Scientist: The target's only tryptophan lies in a helix at the binding site. This is a CARD domain-containing protein from Mastacembelus armatus, possibly just one domain of it, and the binder is a nanobody.

Target: MYVFLILTDQTSWAQFVQDVSEQVLNQLLDSLLQQGVINQEEMESARAETRADRARAVIDTVRRKGTEASSVLIDSLCQLDPHVFQNLGPDVK

Starting nanobody: QVQLVESGGGLVQAGGTLKLSCAASGSTSGVLLMAWYRQAPGKQRELVASITFLGTTTYADSVKGRFTISKDNAENTLYLRMNSLKPEDTAVYYCKAYMVLDDELFNYWGQGTQVTVSS

How do they meet?

Colleague: All structures and binding effects here are computed, so they may be mistaken. Numbering is sequential along each chain, with no antibody scheme. That tryptophan, Trp13, touches the binder's CDR3, which also follows the target's Leu88 to Val92 stretch. CDR1 and CDR2 face the helix bearing the target's Ile74 and Asp75.

Scientist: What happens with the binder mutations Leu32→Asn and Thr52→His?

Colleague: The modelled interface deteriorates sharply. In the starting design, Leu32 in CDR1 rests against the target's Ser70, Ser71 and Ile74, while Thr52 in CDR2 hydrogen-bonds to Asp75 and touches Cys78. The mutant has no reliable placement. Lost hydrophobic contact or crowding by histidine could each be responsible.

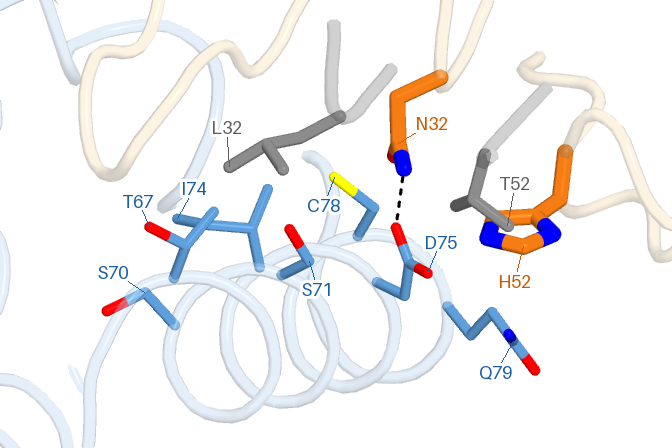
Leu32→Asn and Thr52→His near the target's Ser71, Ile74, Asp75 and Cys78, with old side chains gray, new ones orange and target residues blue. Throughout, dashed lines are the polar contacts of just the one model drawn; the text goes by what most predictions agree on, which may be fewer bonds.

Scientist: And Leu32→Tyr, Leu54→Phe and Phe106→Tyr together?

Colleague: That mutant is predicted to bind more weakly. Leu54 in CDR2 originally meets the target's Val72 and Asp75, and Phe106 in CDR3 meets Pro90 and Val92. Rings replacing two leucines may be hard to accommodate, but the new arrangement is too uncertain to blame one mutation.

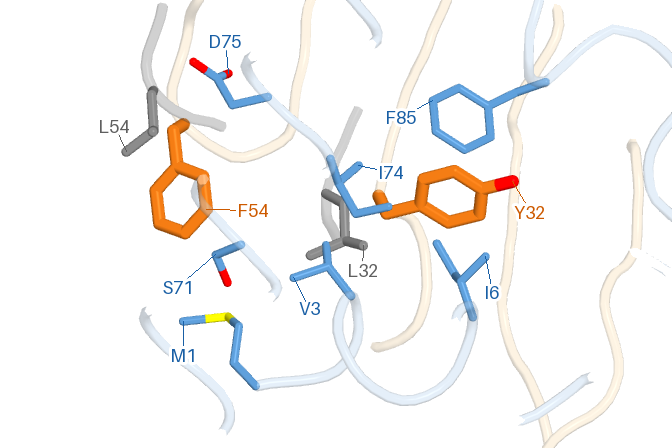
Leu32→Tyr and Leu54→Phe beside the target's Ser71, Ile74 and Asp75.

Scientist: What about Thr58→Asn with Glu104→Arg?

Colleague: The predicted effect is negative. Thr58 in CDR2 contacts the target's Cys78 and Pro82. Glu104 in CDR3 forms a salt bridge with Arg63 but also lies near the like-charged Asp9, so reversing its charge could cut either way. No dependable complex emerges to separate the two mutations.

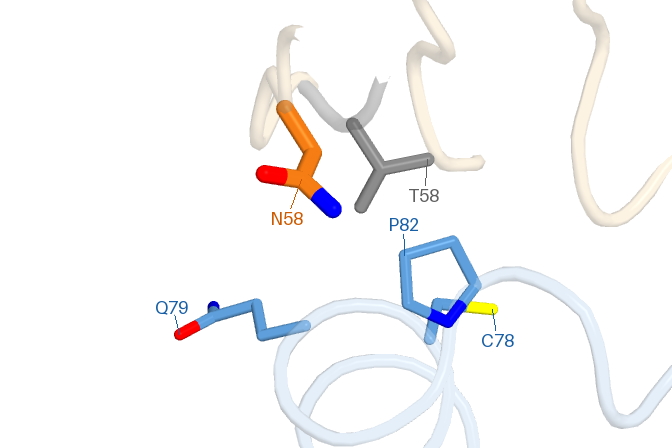
Thr58→Asn near the target's Cys78, Gln79 and Pro82.

Scientist: How does Leu54→Ser fare with Asn107→Phe and Tyr108→Asn?

Colleague: The calculation disfavors it, so the starting design stays. Asn107 in CDR3 hydrogen-bonds to the target backbone at Leu88, Gly89 and Pro90, which a phenylalanine side chain cannot do. The other mutations shrink residues touching the target's Val72 and Val92. Any of these might matter, and the mutant's position is unresolved.

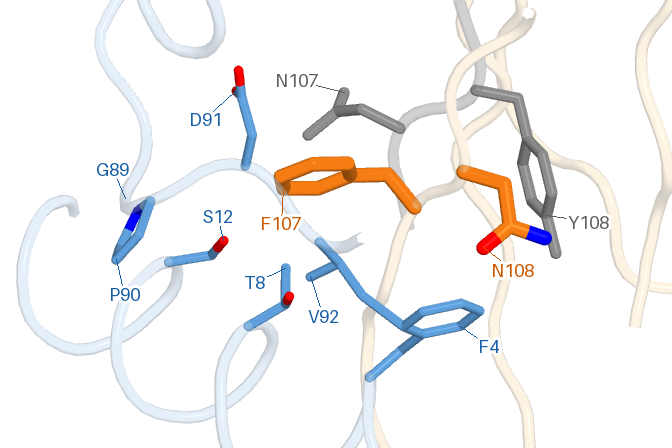
Asn107→Phe and Tyr108→Asn by the target's Gly89, Pro90, Asp91 and Val92.

Scientist: Suppose Tyr98→Phe is paired with Phe106→Tyr, both in CDR3.

Colleague: The modelled interface improves, making this the best design so far. Both rings keep their target partners: Ile74, Phe85 and Leu88 for position 98, and Pro90 and Val92 for 106. Dropping a hydroxyl may suit the first, oily patch, though neither mutation is isolated. The binder's Glu104 and Leu105 also gain hydrogen bonds to the target's Ser12, while Asn107 loses one to Pro90.

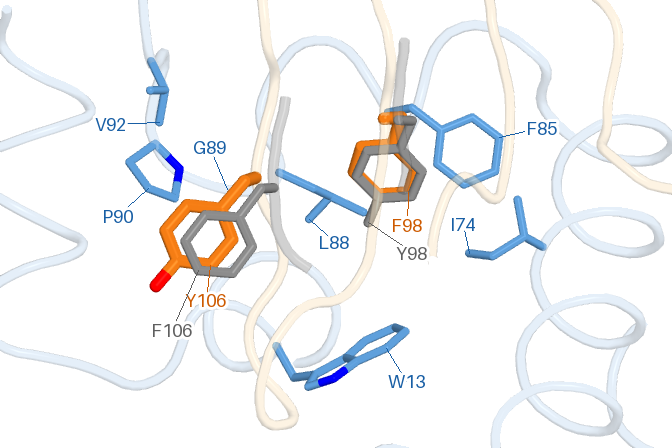
Tyr98→Phe and Phe106→Tyr with the target's Ile74, Phe85, Leu88, Pro90 and Val92.

Scientist: On that design, what does Leu105→Lys do?

Colleague: It is predicted to bind much more weakly. Leu105 lies against the target's Ser12 and Trp13, whereas the lysine mutant finds no convincing fit. A charge is probably costly where a hydrophobic side chain covers the tryptophan.

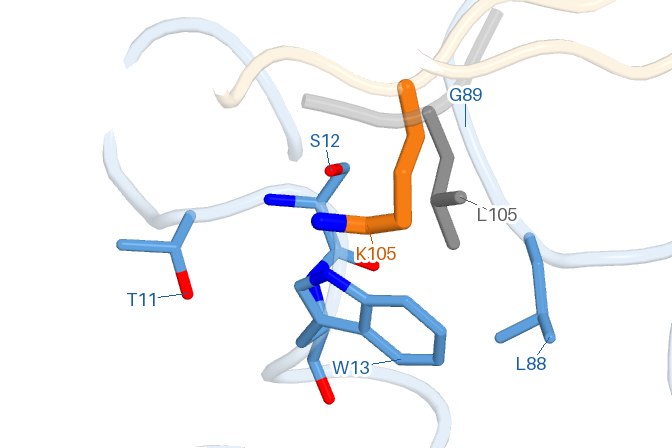
Leu105→Lys laid onto the earlier design's pose, near the target's Ser12, Trp13 and Leu88.

Scientist: And Phe98→Gly?

Colleague: The prediction is essentially unchanged. Glycine gives up the ring's contacts with the target's Ile74, Phe85 and Leu88, while the backbone of the binder's Asp103 gains a hydrogen bond to Trp13. The contacts don't really explain why so large a deletion is tolerated. Phe98 stays.

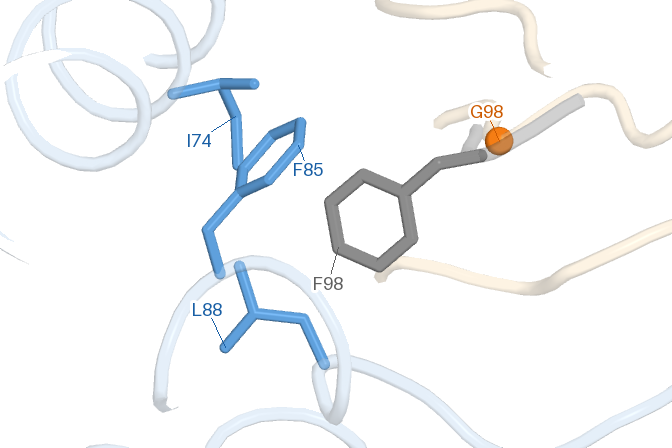
Phe98→Gly opposite the target's Ile74, Phe85 and Leu88.

Scientist: What comes of Leu54→Arg, Thr56→Arg and Leu105→Phe?

Colleague: The calculation favors this mutant, and it becomes the best design so far. Arg54 keeps leucine's contacts with the target's Ser71, Val72 and Asp75. Thr56 already hydrogen-bonds to Asp75, but Arg56 makes a salt bridge with it and a hydrogen bond to Gln79. Phe105 leaves Ser12 and Trp13 for Ile59, Arg63, Ser70 and Leu88. Charge pairing and broader hydrophobic contact are both plausible contributors.

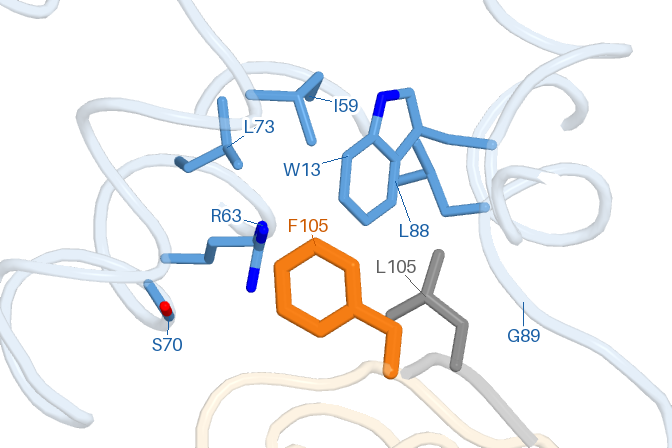
Leu105→Phe among the target's Trp13, Ile59, Arg63, Ser70 and Leu88.

Scientist: Does Gly30→Ser in CDR1 change anything?

Colleague: The predicted effect is neutral. Either residue only grazes the target's Thr67, so the added hydroxyl seems to have little to engage. The design keeps glycine.

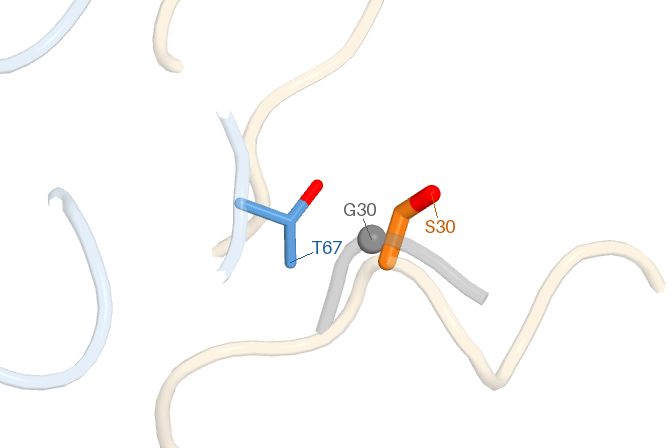
Gly30→Ser near the target's Thr67.

Scientist: How about Leu32→Asn, Arg54→Asn and Asp103→Thr?

Colleague: Here the modelled interface deteriorates badly. Asn32 gains a hydrogen bond to the target's Ser71 and still meets Ile74, but loses Ser70. Asn54 only brushes Ser71 and Asp75, and the backbone hydrogen bond at position 103 moves from the target's Arg63 to Trp13. The binder's Arg56 also loses contacts. A looser hold on the Asp75 helix may be the cost, though the three effects are entangled.

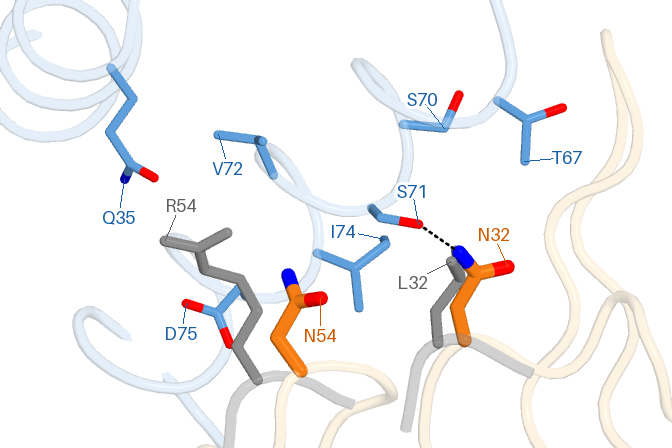
Leu32→Asn and Arg54→Asn along the target's Ser70, Ser71, Ile74 and Asp75.

Scientist: And Tyr108→Phe?

Colleague: The calculation is indifferent, and tyrosine remains. Both rings lean on the target's Val92, which suggests that the hydroxyl adds little.

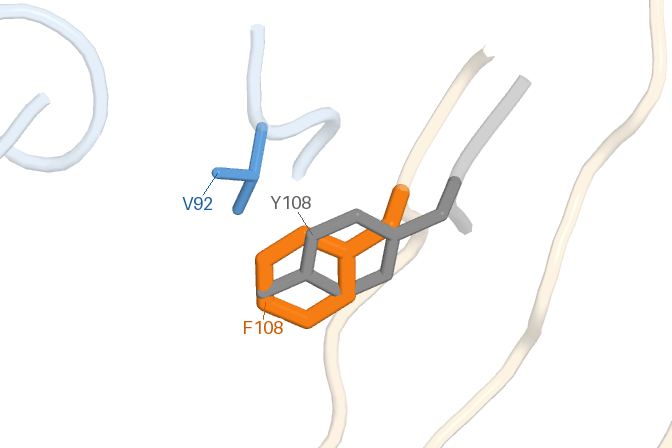
Tyr108→Phe beside the target's Val92.

Scientist: What does Glu104→Arg do by itself?

Colleague: This mutant is predicted to bind much more tightly and is now the best design so far. The salt bridge to the target's Arg63 disappears, and Arg104 merely skims Ser12. The binder shifts: its Leu32 leaves the target's Ser70, Ser71 and Ile74, while its Leu33, Leu47 and Thr52 gain contacts with Cys78, Pro82 and Ile74, respectively. The benefit seems to come from this repositioning, since arginine's own contact explains little. The earlier mutant with Arg104 also carried Asn58 and had a different background, so context may matter.

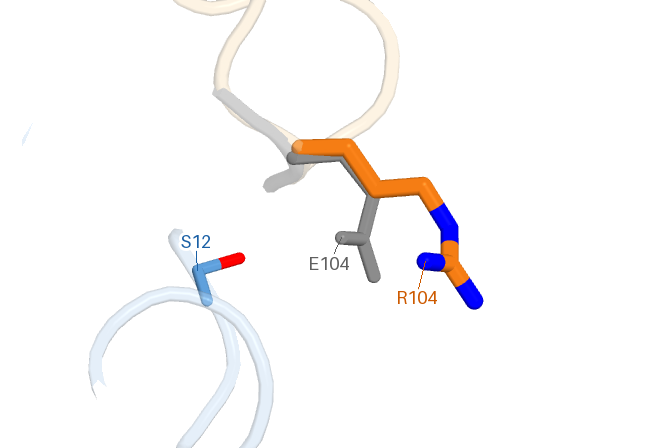
Glu104→Arg near the target's Ser12, with the old binder laid onto the new pose.

Scientist: From there, what about Asn107→Lys?

Colleague: The predicted effect is strongly negative. Asn107 now hydrogen-bonds to the target backbone at Phe85, Gln86 and Gly89. Lysine keeps the latter two and adds a salt bridge with Asp91, but loses the Phe85 bond. Elsewhere, the binder's Thr52 parts from the target's Ile74, and Phe53 from Tyr2. The compact amide apparently fits this turn in a way that a new charge pair cannot replace.

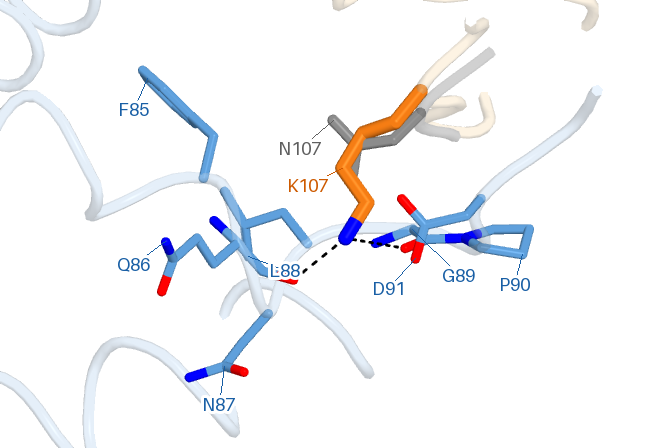
Asn107→Lys by the target's Phe85, Gln86, Gly89 and Asp91.

Scientist: And returning to leucine with Arg54→Leu and Phe105→Leu?

Colleague: That pair is disfavored by the calculation. In the shifted pose, Arg54 forms salt bridges with the target's Glu68 and Asp75. Leucine still touches Ser71 and Asp75 but cannot pair charges. Leu105 keeps phenylalanine's partners, Thr8, Ser12, Trp13 and Leu88, with a smaller surface. The lost salt bridges are the more visible explanation, though both mutations may contribute.

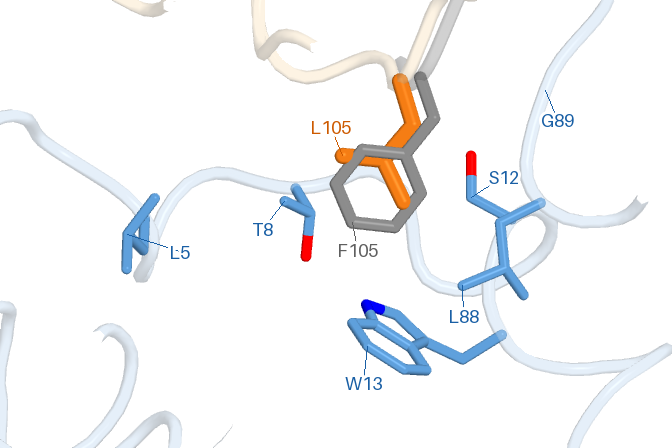
Phe105→Leu amid the target's Thr8, Ser12, Trp13 and Leu88.

Scientist: What happens with Ser29→Ile, Thr52→Trp and Asp103→Tyr?

Colleague: Predicted binding is far weaker. Ser29 in CDR1 is at the fringe, near the target's Met1 and Tyr2. Asp103 touches Leu7 and bonds to Ser12 through its backbone. Thr52 nestles among Ile74, Asp75 and Cys78, where tryptophan may simply be too large. That remains a guess, because the mutant cannot be placed with confidence.

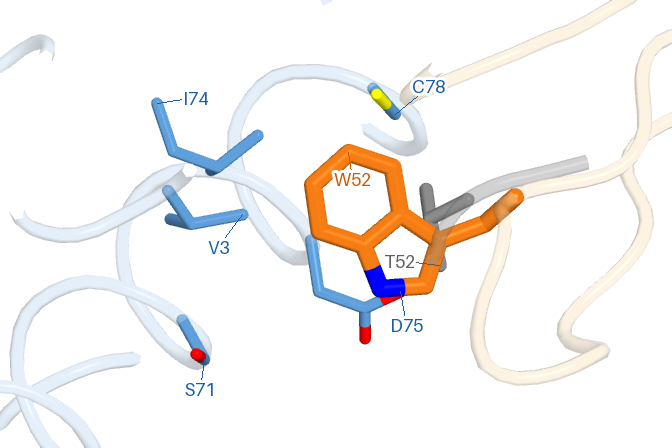
Thr52→Trp near the target's Ile74, Asp75 and Cys78.

Scientist: And Phe53→Lys in CDR2?

Colleague: The modelled interface deteriorates greatly. Phe53 lies against the target's Met1 and Tyr2, while lysine meets Ser71 instead. The binder shifts, restoring Leu32's old contacts but breaking Arg54's salt bridge with the target's Asp75. The ring may help hold the favored orientation.

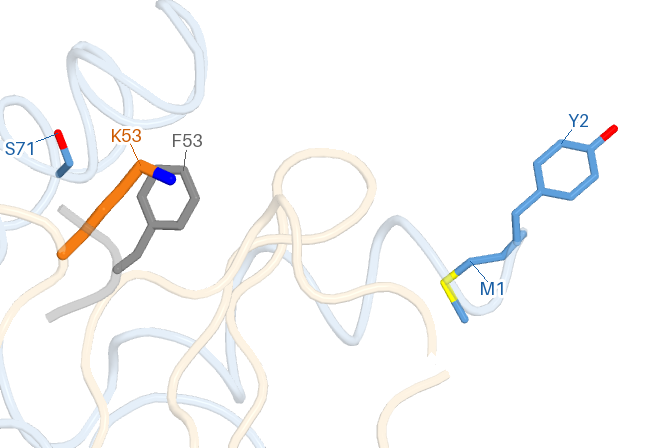
Phe53→Lys with the target's Met1, Tyr2 and Ser71.

Scientist: What about Phe53→Thr with Phe105→Met?

Colleague: The predicted effect is negative. Thr53 makes no lasting contact with the target, and Met105 keeps Ser12, Trp13 and Leu88 but loses Thr8. The binder's Asp103 and Asn107 each lose a hydrogen bond too. Both replacements plausibly cover less nonpolar surface than the rings, and their shares can't be separated.

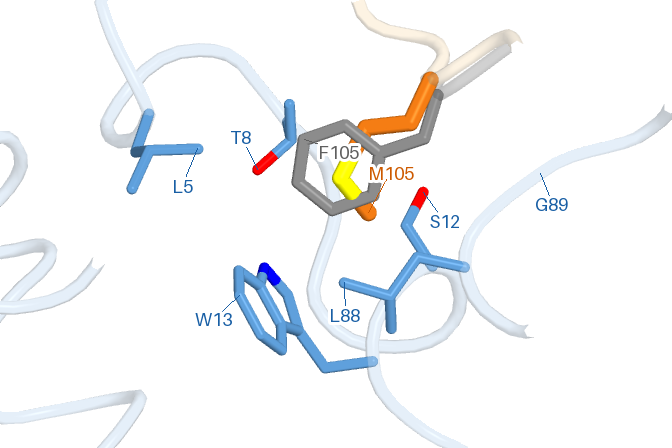
Phe105→Met near the target's Thr8, Ser12, Trp13 and Leu88.

Scientist: Which design comes out best overall?

Colleague: The one carrying Leu54→Arg, Thr56→Arg, Tyr98→Phe, Glu104→Arg, Leu105→Phe and Phe106→Tyr. It is predicted to bind much more tightly than the start, with a confidently modelled interface.

Final nanobody: QVQLVESGGGLVQAGGTLKLSCAASGSTSGVLLMAWYRQAPGKQRELVASITFRGRTTYADSVKGRFTISKDNAENTLYLRMNSLKPEDTAVYYCKAFMVLDDRFYNYWGQGTQVTVSS

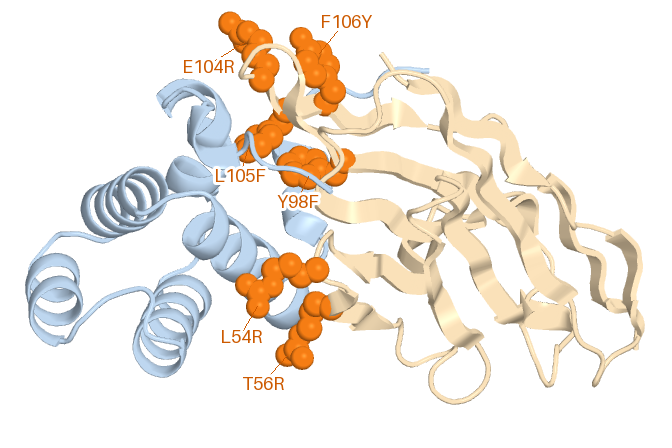
The whole final complex, with the target pale blue, the binder pale orange and side chains that differ from the start as orange spheres.

Scientist: So what does this target want from a binder?

Colleague: In CDR2, the predictions favor an aromatic residue at 53 against the target's Met1 and Tyr2, and arginines at 54 and 56 facing Glu68, Asp75 and Gln79. A small threonine at 52 suits Asp75, although its replacements only appear alongside other mutations.

In CDR3, they favor a large hydrophobic residue at 105 against the target's Trp13 and Leu88, and asparagine at 107 to bond with the target backbone. Arginine is preferred to glutamate at 104 in this background, apparently through the overall pose. Rings at 106 and 108 cover the target's Pro90 and Val92, and the framework's Tyr37 and Trp109 hydrogen-bond to Gln86 and Asp91. Positions 30, 98 and 108 tolerate the single mutations tried.

The predictions argue against lysine at 53, 105 or 107, even where it gains a salt bridge, and more tentatively against bulk at 52 or giving up the arginine at 54.